# Designing a nanobody against an Acinetobacter DUF427 protein

The target is a DUF427 domain-containing protein from an unclassified Acinetobacter.

Target sequence, possibly one domain of the protein: MYSKDYFIKTDERNTPVTIIRDGGIWGAACIHRVYINNKKVFALKPNERATVYLSPQEYEIKVDLAASSFCPYSQVEEMINLEPNSQHTYRIASTLSVNEALQLIKVN

Starting nanobody, numbered sequentially along the chain: EVKLVESGGGLVQPGGSLRLSCAASGSDRTIDYFGWYRQTPGKQRDLVADILKGGLAGYGDSVKGRFTISRDNTKNTVYLQMNSLKPEDTAVYYCYGFLGIFGEYWGQGTQVTVSS

Here is the predicted structure of the unmutated complex.
Amino acid sequence: MYSKDYFIKTDERNTPVTIIRDGGIWGAACIHRVYINNKKVFALKPNERATVYLSPQEYEIKVDLAASSFCPYSQVEEMINLEPNSQHTYRIASTLSVNEALQLIKVN
Amino acid sequence: EVKLVESGGGLVQPGGSLRLSCAASGSDRTIDYFGWYRQTPGKQRDLVADILKGGLAGYGDSVKGRFTISRDNTKNTVYLQMNSLKPEDTAVYYCYGFLGIFGEYWGQGTQVTVSS
Repeated sequence: MYSKDYFIKTDERNTPVTIIRDGGIWGAACIHRVYINNKKVFALKPNERATVYLSPQEYEIKVDLAASSFCPYSQVEEMINLEPNSQHTYRIASTLSVNEALQLIKVN
Repeated sequence: EVKLVESGGGLVQPGGSLRLSCAASGSDRTIDYFGWYRQTPGKQRDLVADILKGGLAGYGDSVKGRFTISRDNTKNTVYLQMNSLKPEDTAVYYCYGFLGIFGEYWGQGTQVTVSS
């Protein structure tokens, strides 16, 4: 079940966080699921993005690949701290490296 | 809201066939990815077969050559043709559907029992 509350901006949750999935090598079959504090919030196809609105506090952002016949499982986790009156953008990237690792790269 | 409804499960003799269906309702969008998963008590759900919007399909090793996944995008429906069934295929079969940021969905499951 995805938490949809984070997509609505409120007085308490007014800090925008944008997550962008790079095109990468894995294609649409390799579902990238995004979790905030262990709750599933959304998933992304290649070149998709989503913006959520959070309170200015610390969060764990996790991205994993859903199990499928088209890609291996992988995950990445990042602790982020949101300051008041800020905005944050991250990219989910993968490479053709030996590890095929997911990365969560801060853009700004 | 998207709902997935499985049908076609039941009791069948070894060597028999069943055809499972799963219809997605509540969305105008074609499901990007359908999957069939199965689960026996005490174990995690295992991938049986999956299929992309464009028709590219994949299979678990234990069902290759016996099972065929297909989809009808105009009906937003995925099918699993199960031939040459074995007692080891006995499980609850779950339909899974994925729409990117619009969510992921599981059906309630349909029991398949293969026994004499």

All structures and binding effects described here are calculated, not measured.

## Across the binder's CDR loops

Q: What happens when the binder takes Asp32 to Asn in CDR1 and Gly103 to Phe in CDR3?

A: The design is a poorer predicted binder than the start. The swaps remove a charge and add a bulky ring, but neither nanobody has a reliable pose on the target, so contacts offer no explanation.

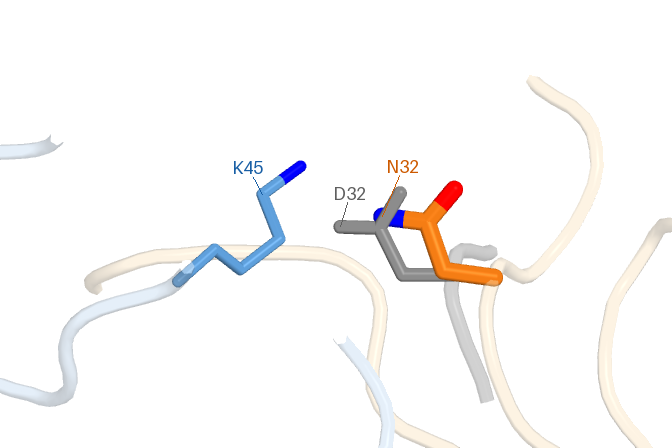
Asp32 to Asn near the target's Lys45, with the old side chain gray, the new one orange and target residues blue. These views use one predicted model apiece and draw its polar contacts as dashes; a bond that most other predictions lack is treated as absent in the text.

Q: What about Asp50 to Ser in CDR2?

A: The calculation disfavors it. Serine is shorter and uncharged, though with the pose still uncertain, no particular contact can be blamed.

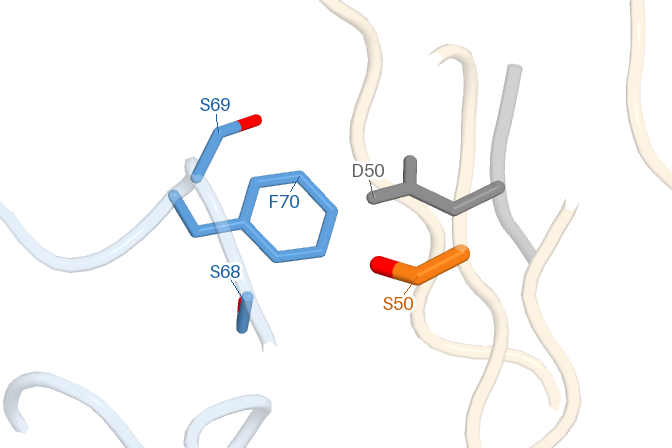
Asp50 to Ser, with the target's Ser68, Ser69 and Phe70.

Q: How does Asp32 to Met fare in CDR1?

A: It is predicted to be harmful. A flexible, greasy side chain replaces the acid, and the binding geometry stays unresolved.

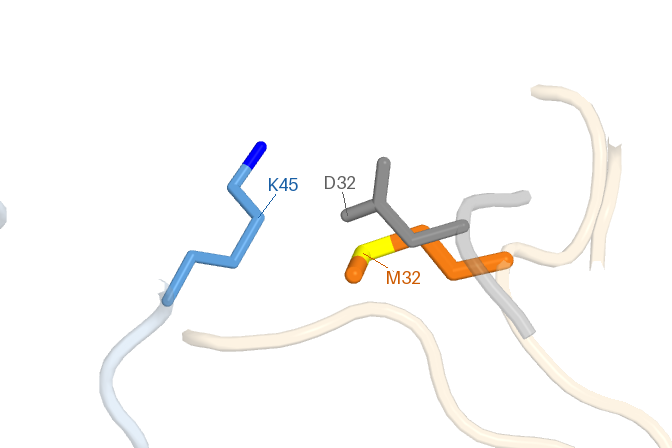
Asp32 to Met, with the target's Lys45.

Q: And Glu104 to Val in CDR3?

A: This too is a poorer predicted binder. Valine cannot form glutamate's salt bridges or side-chain hydrogen bonds, but these models are too uncertain to show whether that matters.

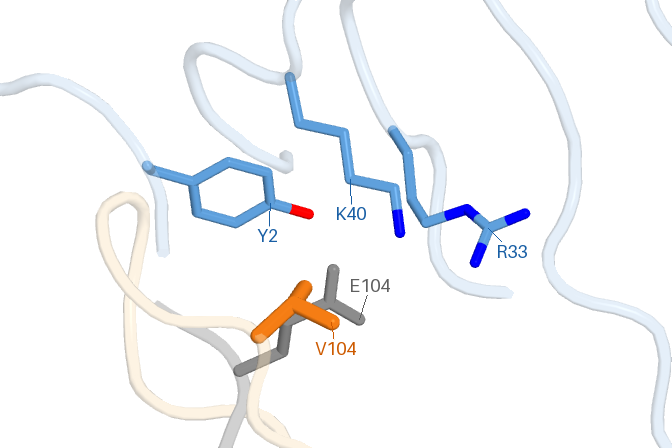
Glu104 to Val, with the target's Tyr2, Arg33 and Lys40.

Q: What does Gly58 to Leu do in CDR2?

A: The swap is disfavored by the calculation. Leucine adds bulk and restricts the backbone, and there is no dependable pose in which to judge either effect.

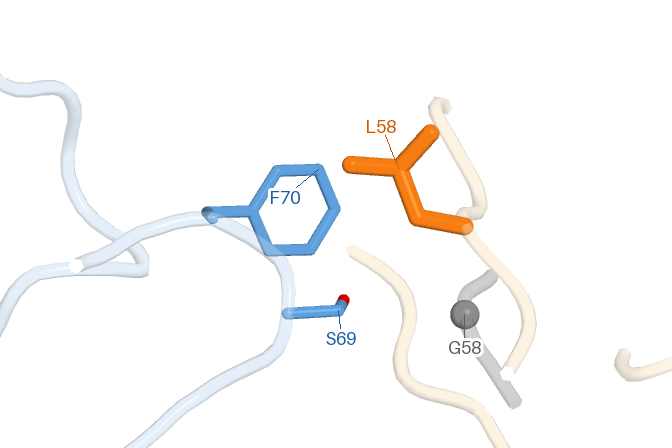
Gly58 to Leu, with the target's Ser69 and Phe70.

Q: How do Tyr96 to Asn and Gly100 to Arg work together in CDR3?

A: The pair is predicted to be harmful. The loop loses a ring and gains a positive charge, and neither effect can be traced to a contact.

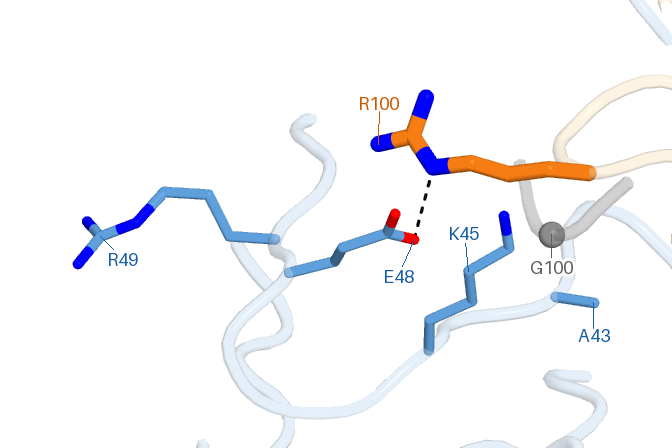
Gly100 to Arg, with the target's Ala43, Lys45, Glu48 and Arg49.

Q: What comes of Lys53 to Arg in CDR2?

A: It is predicted to be harmless, with no clear gain. Arginine keeps the positive charge and makes no consistent contact with the target. Lys53 stays.

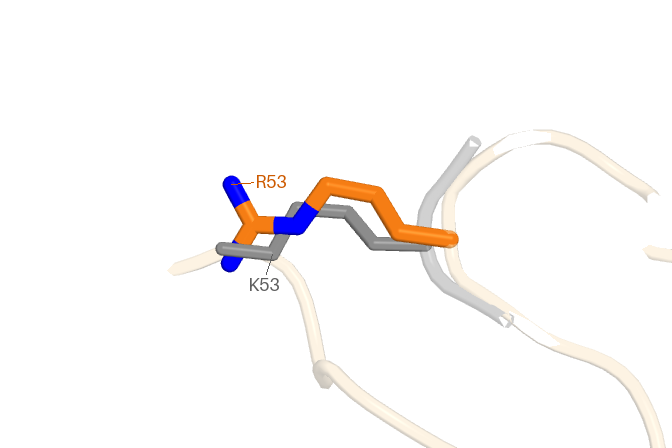
Lys53 to Arg, with no target residue near enough to draw.

Q: What about Leu52 to Phe in CDR2 with Gly100 to Thr in CDR3?

A: The result is a poorer predicted binder. Both side chains grow, but the model cannot place the nanobody reliably, leaving the cause open.

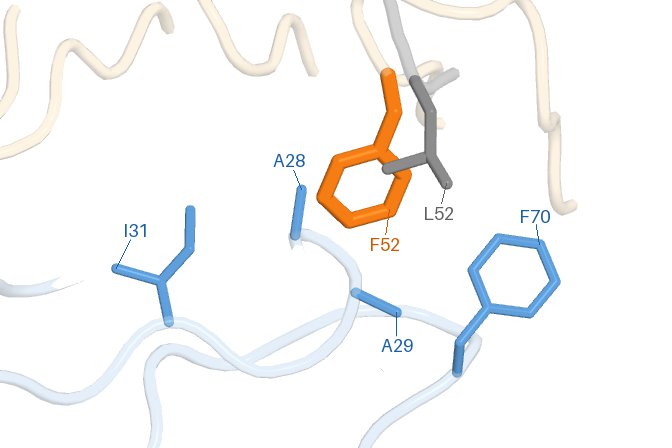
Leu52 to Phe, with the target's Ala28, Ala29, Ile31 and Phe70.

Q: How does CDR2 respond to Asp50 to Ala and Tyr59 to Phe?

A: The calculation disfavors the combination. Each swap removes a hydrogen-bonding group, though no trustworthy contacts link that to the outcome.

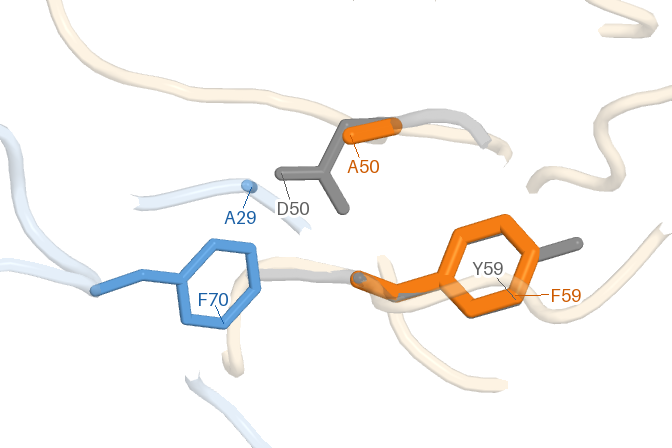
Asp50 to Ala and Tyr59 to Phe, with the old binder laid onto the new pose near the target's Ala29 and Phe70.

Q: And Asp50 to Glu in CDR2 with Gly103 to Ser in CDR3?

A: These swaps are predicted to be harmful, even though position 50 keeps its charge. The pose is again uncertain, and the start remains the best design so far.

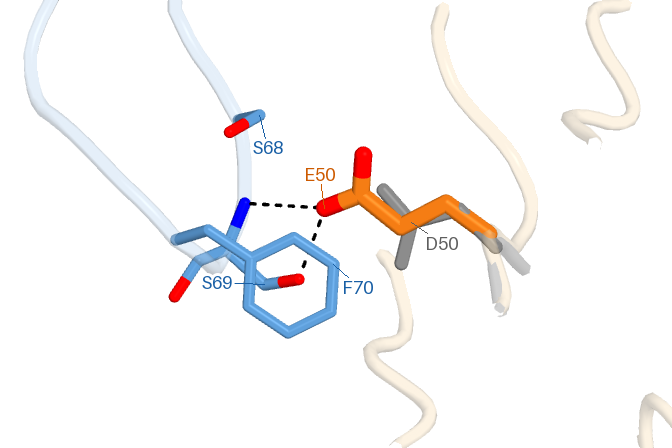
Asp50 to Glu, with the target's Ser68, Ser69 and Phe70.

## The middle of CDR3

Q: What happens with Ile101 to Phe?

A: The design is a better predicted binder and becomes the best design so far. With isoleucine, the nanobody has no settled position. Phe101 now rests against the target's Phe7, Phe42, Leu44 and Ala50, while its backbone hydrogen-bonds to the backbone of the target's Ala43. A flat aromatic ring probably fills this hydrophobic patch better than a branched side chain does, anchoring the loop along a target strand.

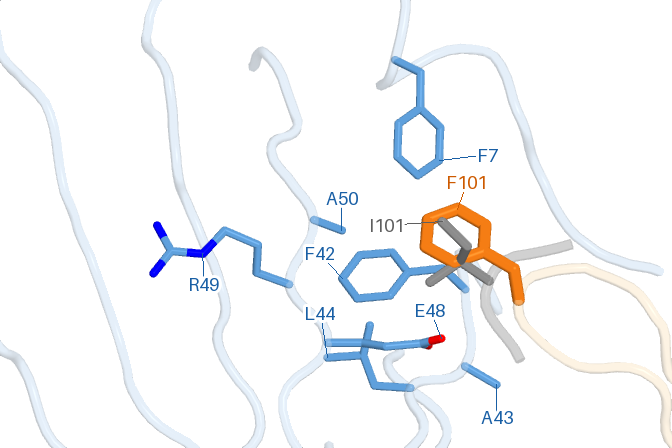
Ile101 to Phe, with the target's Phe7, Phe42, Ala43, Leu44 and Ala50.

Q: With Phe101 in place, what do Leu99 to Met and Phe102 to Trp do?

A: They are predicted to be helpful, and both are carried forward. Met99, like leucine before it, only grazes the target's Lys45. Trp102 keeps the old ring's contacts with the target's Tyr2, Lys4, Phe7 and Phe42, and adds a hydrogen bond to the backbone of its Val41. Tryptophan has a ring NH that phenylalanine lacks, a plausible source of the gain, although neither swap is tested alone.

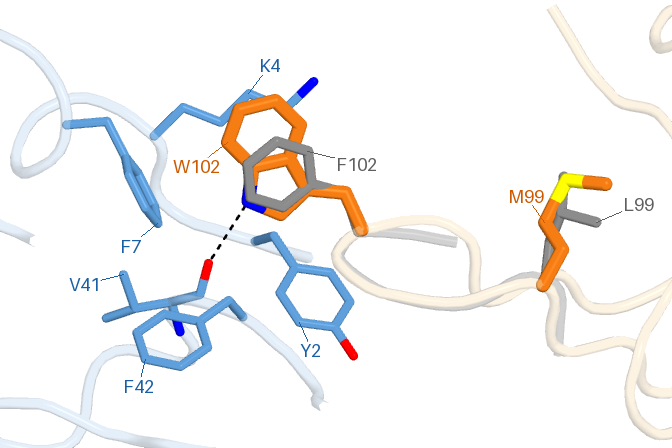
Phe102 to Trp and Leu99 to Met, with the target's Tyr2, Lys4, Phe7, Val41 and Phe42.

Q: What about Met99 to Tyr with Phe101 to Trp?

A: This is a far poorer predicted binder than the best design so far. Tyr99 still just brushes the target's Lys45. Trp101 retains the backbone bond to the target's Ala43 and the contacts with Phe7 and Ala50, but loses Phe42 and Leu44. The larger ring may be unable to seat itself in the patch, though Tyr99 could share the blame. Met99 and Phe101 stay.

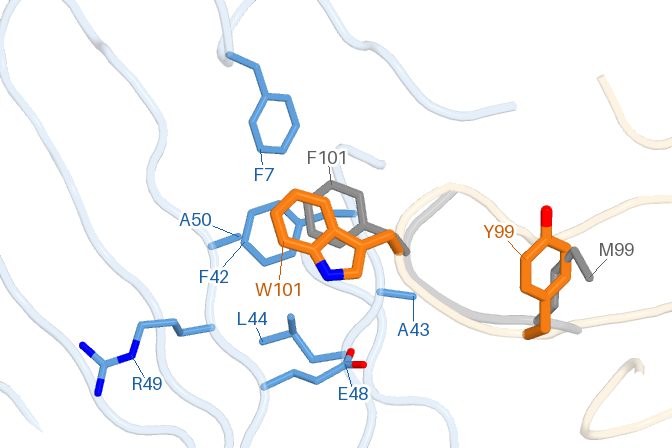
Phe101 to Trp and Met99 to Tyr, with the target's Phe7, Phe42, Leu44 and Ala50.

## The flanks of the interface

Q: What follows from Asp50 to Phe in CDR2 and Glu104 to Asn in CDR3?

A: The calculation strongly disfavors the pair, and the pose becomes unreliable. In the best design so far, Asp50 hydrogen-bonds to the side chain and backbone of the target's Ser69 and lies against Phe70. Glu104 touches and hydrogen-bonds to the target's Tyr2, and forms salt bridges with its Arg33 and Lys40.

Phenylalanine cannot replace those hydrogen bonds, and asparagine has no charge for the salt bridges. Either loss could matter, since the earlier single swaps at both positions are also disfavored.

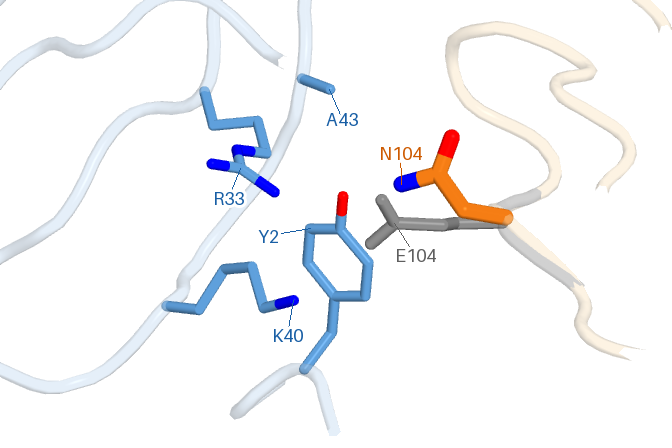
Glu104 to Asn, laid onto the earlier design's pose beside the target's Tyr2, Arg33 and Lys40.

Q: How about Tyr33 to Ala in CDR1 with Asp50 to Arg in CDR2?

A: The swaps are predicted to be very harmful, and the nanobody again has no dependable placement. The binder's Tyr33 had covered the target's Ser68 and Phe70, which alanine is probably too small to do. Arginine puts a long positive side chain where a short acid met the target's Ser69. Both swaps alter the grip on one target loop, and their effects cannot be separated.

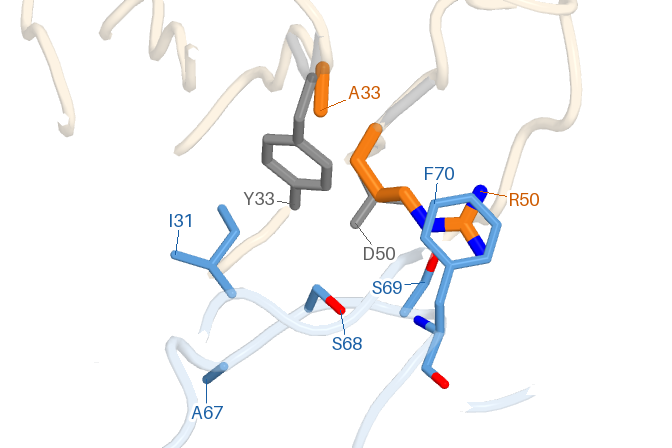
Asp50 to Arg and Tyr33 to Ala, laid onto the earlier design's pose beside the target's Ser68, Ser69 and Phe70.

Q: What do Leu52 to Asn in CDR2 and Phe98 to Trp in CDR3 do?

A: Together they are favored by the calculation, and both join the best design so far. Trp98 keeps phenylalanine's contacts with the target's Ile31 and Ala43 and extends to Leu44 and Lys45. Asn52 still touches the target's Phe70 but gives up leucine's contact with Ala29.

Elsewhere, the binder's Leu47 loses touch with the target's Ser69, and the binder's Lys53 comes near the similarly charged target Lys45. The broader ring at 98 may outweigh these apparent costs, but no design isolates it.

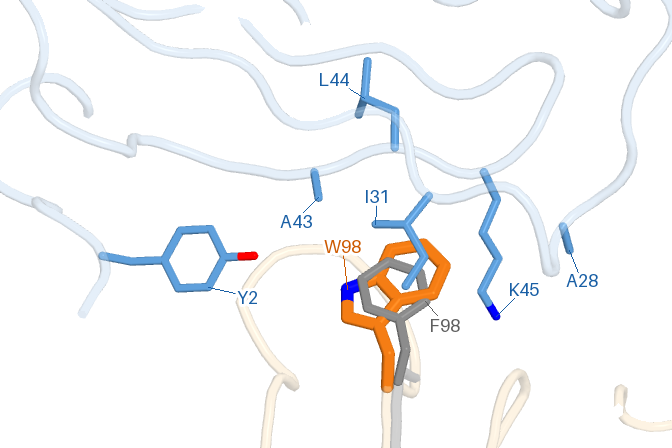
Phe98 to Trp, with the target's Ile31, Ala43, Leu44 and Lys45.

Q: What does Leu56 to Arg do in CDR2?

A: The swap is predicted to be harmless but no real help. Both side chains lie against the target's Phe70, so arginine's long stem may stand in for leucine. Leu56 is kept.

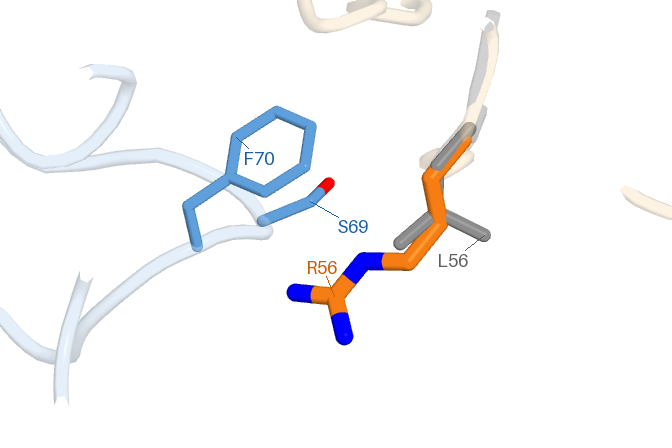
Leu56 to Arg, with the target's Ser69 and Phe70.

## The whole interface

The best design overall carries Leu52 to Asn, Phe98 to Trp, Leu99 to Met, Ile101 to Phe and Phe102 to Trp. It is a far better predicted binder than the start, with a confidently modelled interface.

Final sequence: EVKLVESGGGLVQPGGSLRLSCAASGSDRTIDYFGWYRQTPGKQRDLVADINKGGLAGYGDSVKGRFTISRDNTKNTVYLQMNSLKPEDTAVYYCYGWMGFWGEYWGQGTQVTVSS

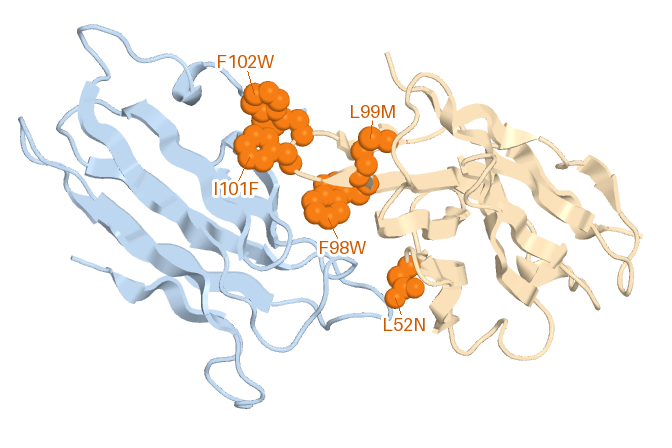
The final complex, with the target pale blue, the binder pale orange and side chains that differ from the start as orange spheres.

The predictions favor an aromatic CDR3 laid along the target's strand from Val41 to Leu44. The clearest preference is Phe at binder position 101, on the patch formed by the target's Phe7, Phe42, Leu44 and Ala50. Tryptophans flank it, each introduced alongside another swap: Trp102 combines packing with a hydrogen bond to the target's Val41, and Trp98 spans the target's Ile31 and Ala43 to Lys45.

Around this core, the calculations favor keeping the binder's acids: Asp50 for the target's Ser69, Glu104 for its Tyr2 and Lys40, and Asp32, which forms a salt bridge with its Lys45 in the final model. The binder's Tyr33 supplies a ring against the target's Ala29, Ile31, Ser68 and Phe70, while binder positions 53 and 56 tolerate arginine without predicted benefit.

The predictions argue against replacing any of those acids. They also advise caution about shrinking the binder's Tyr33 or enlarging its Phe101, though both warnings rest on paired swaps.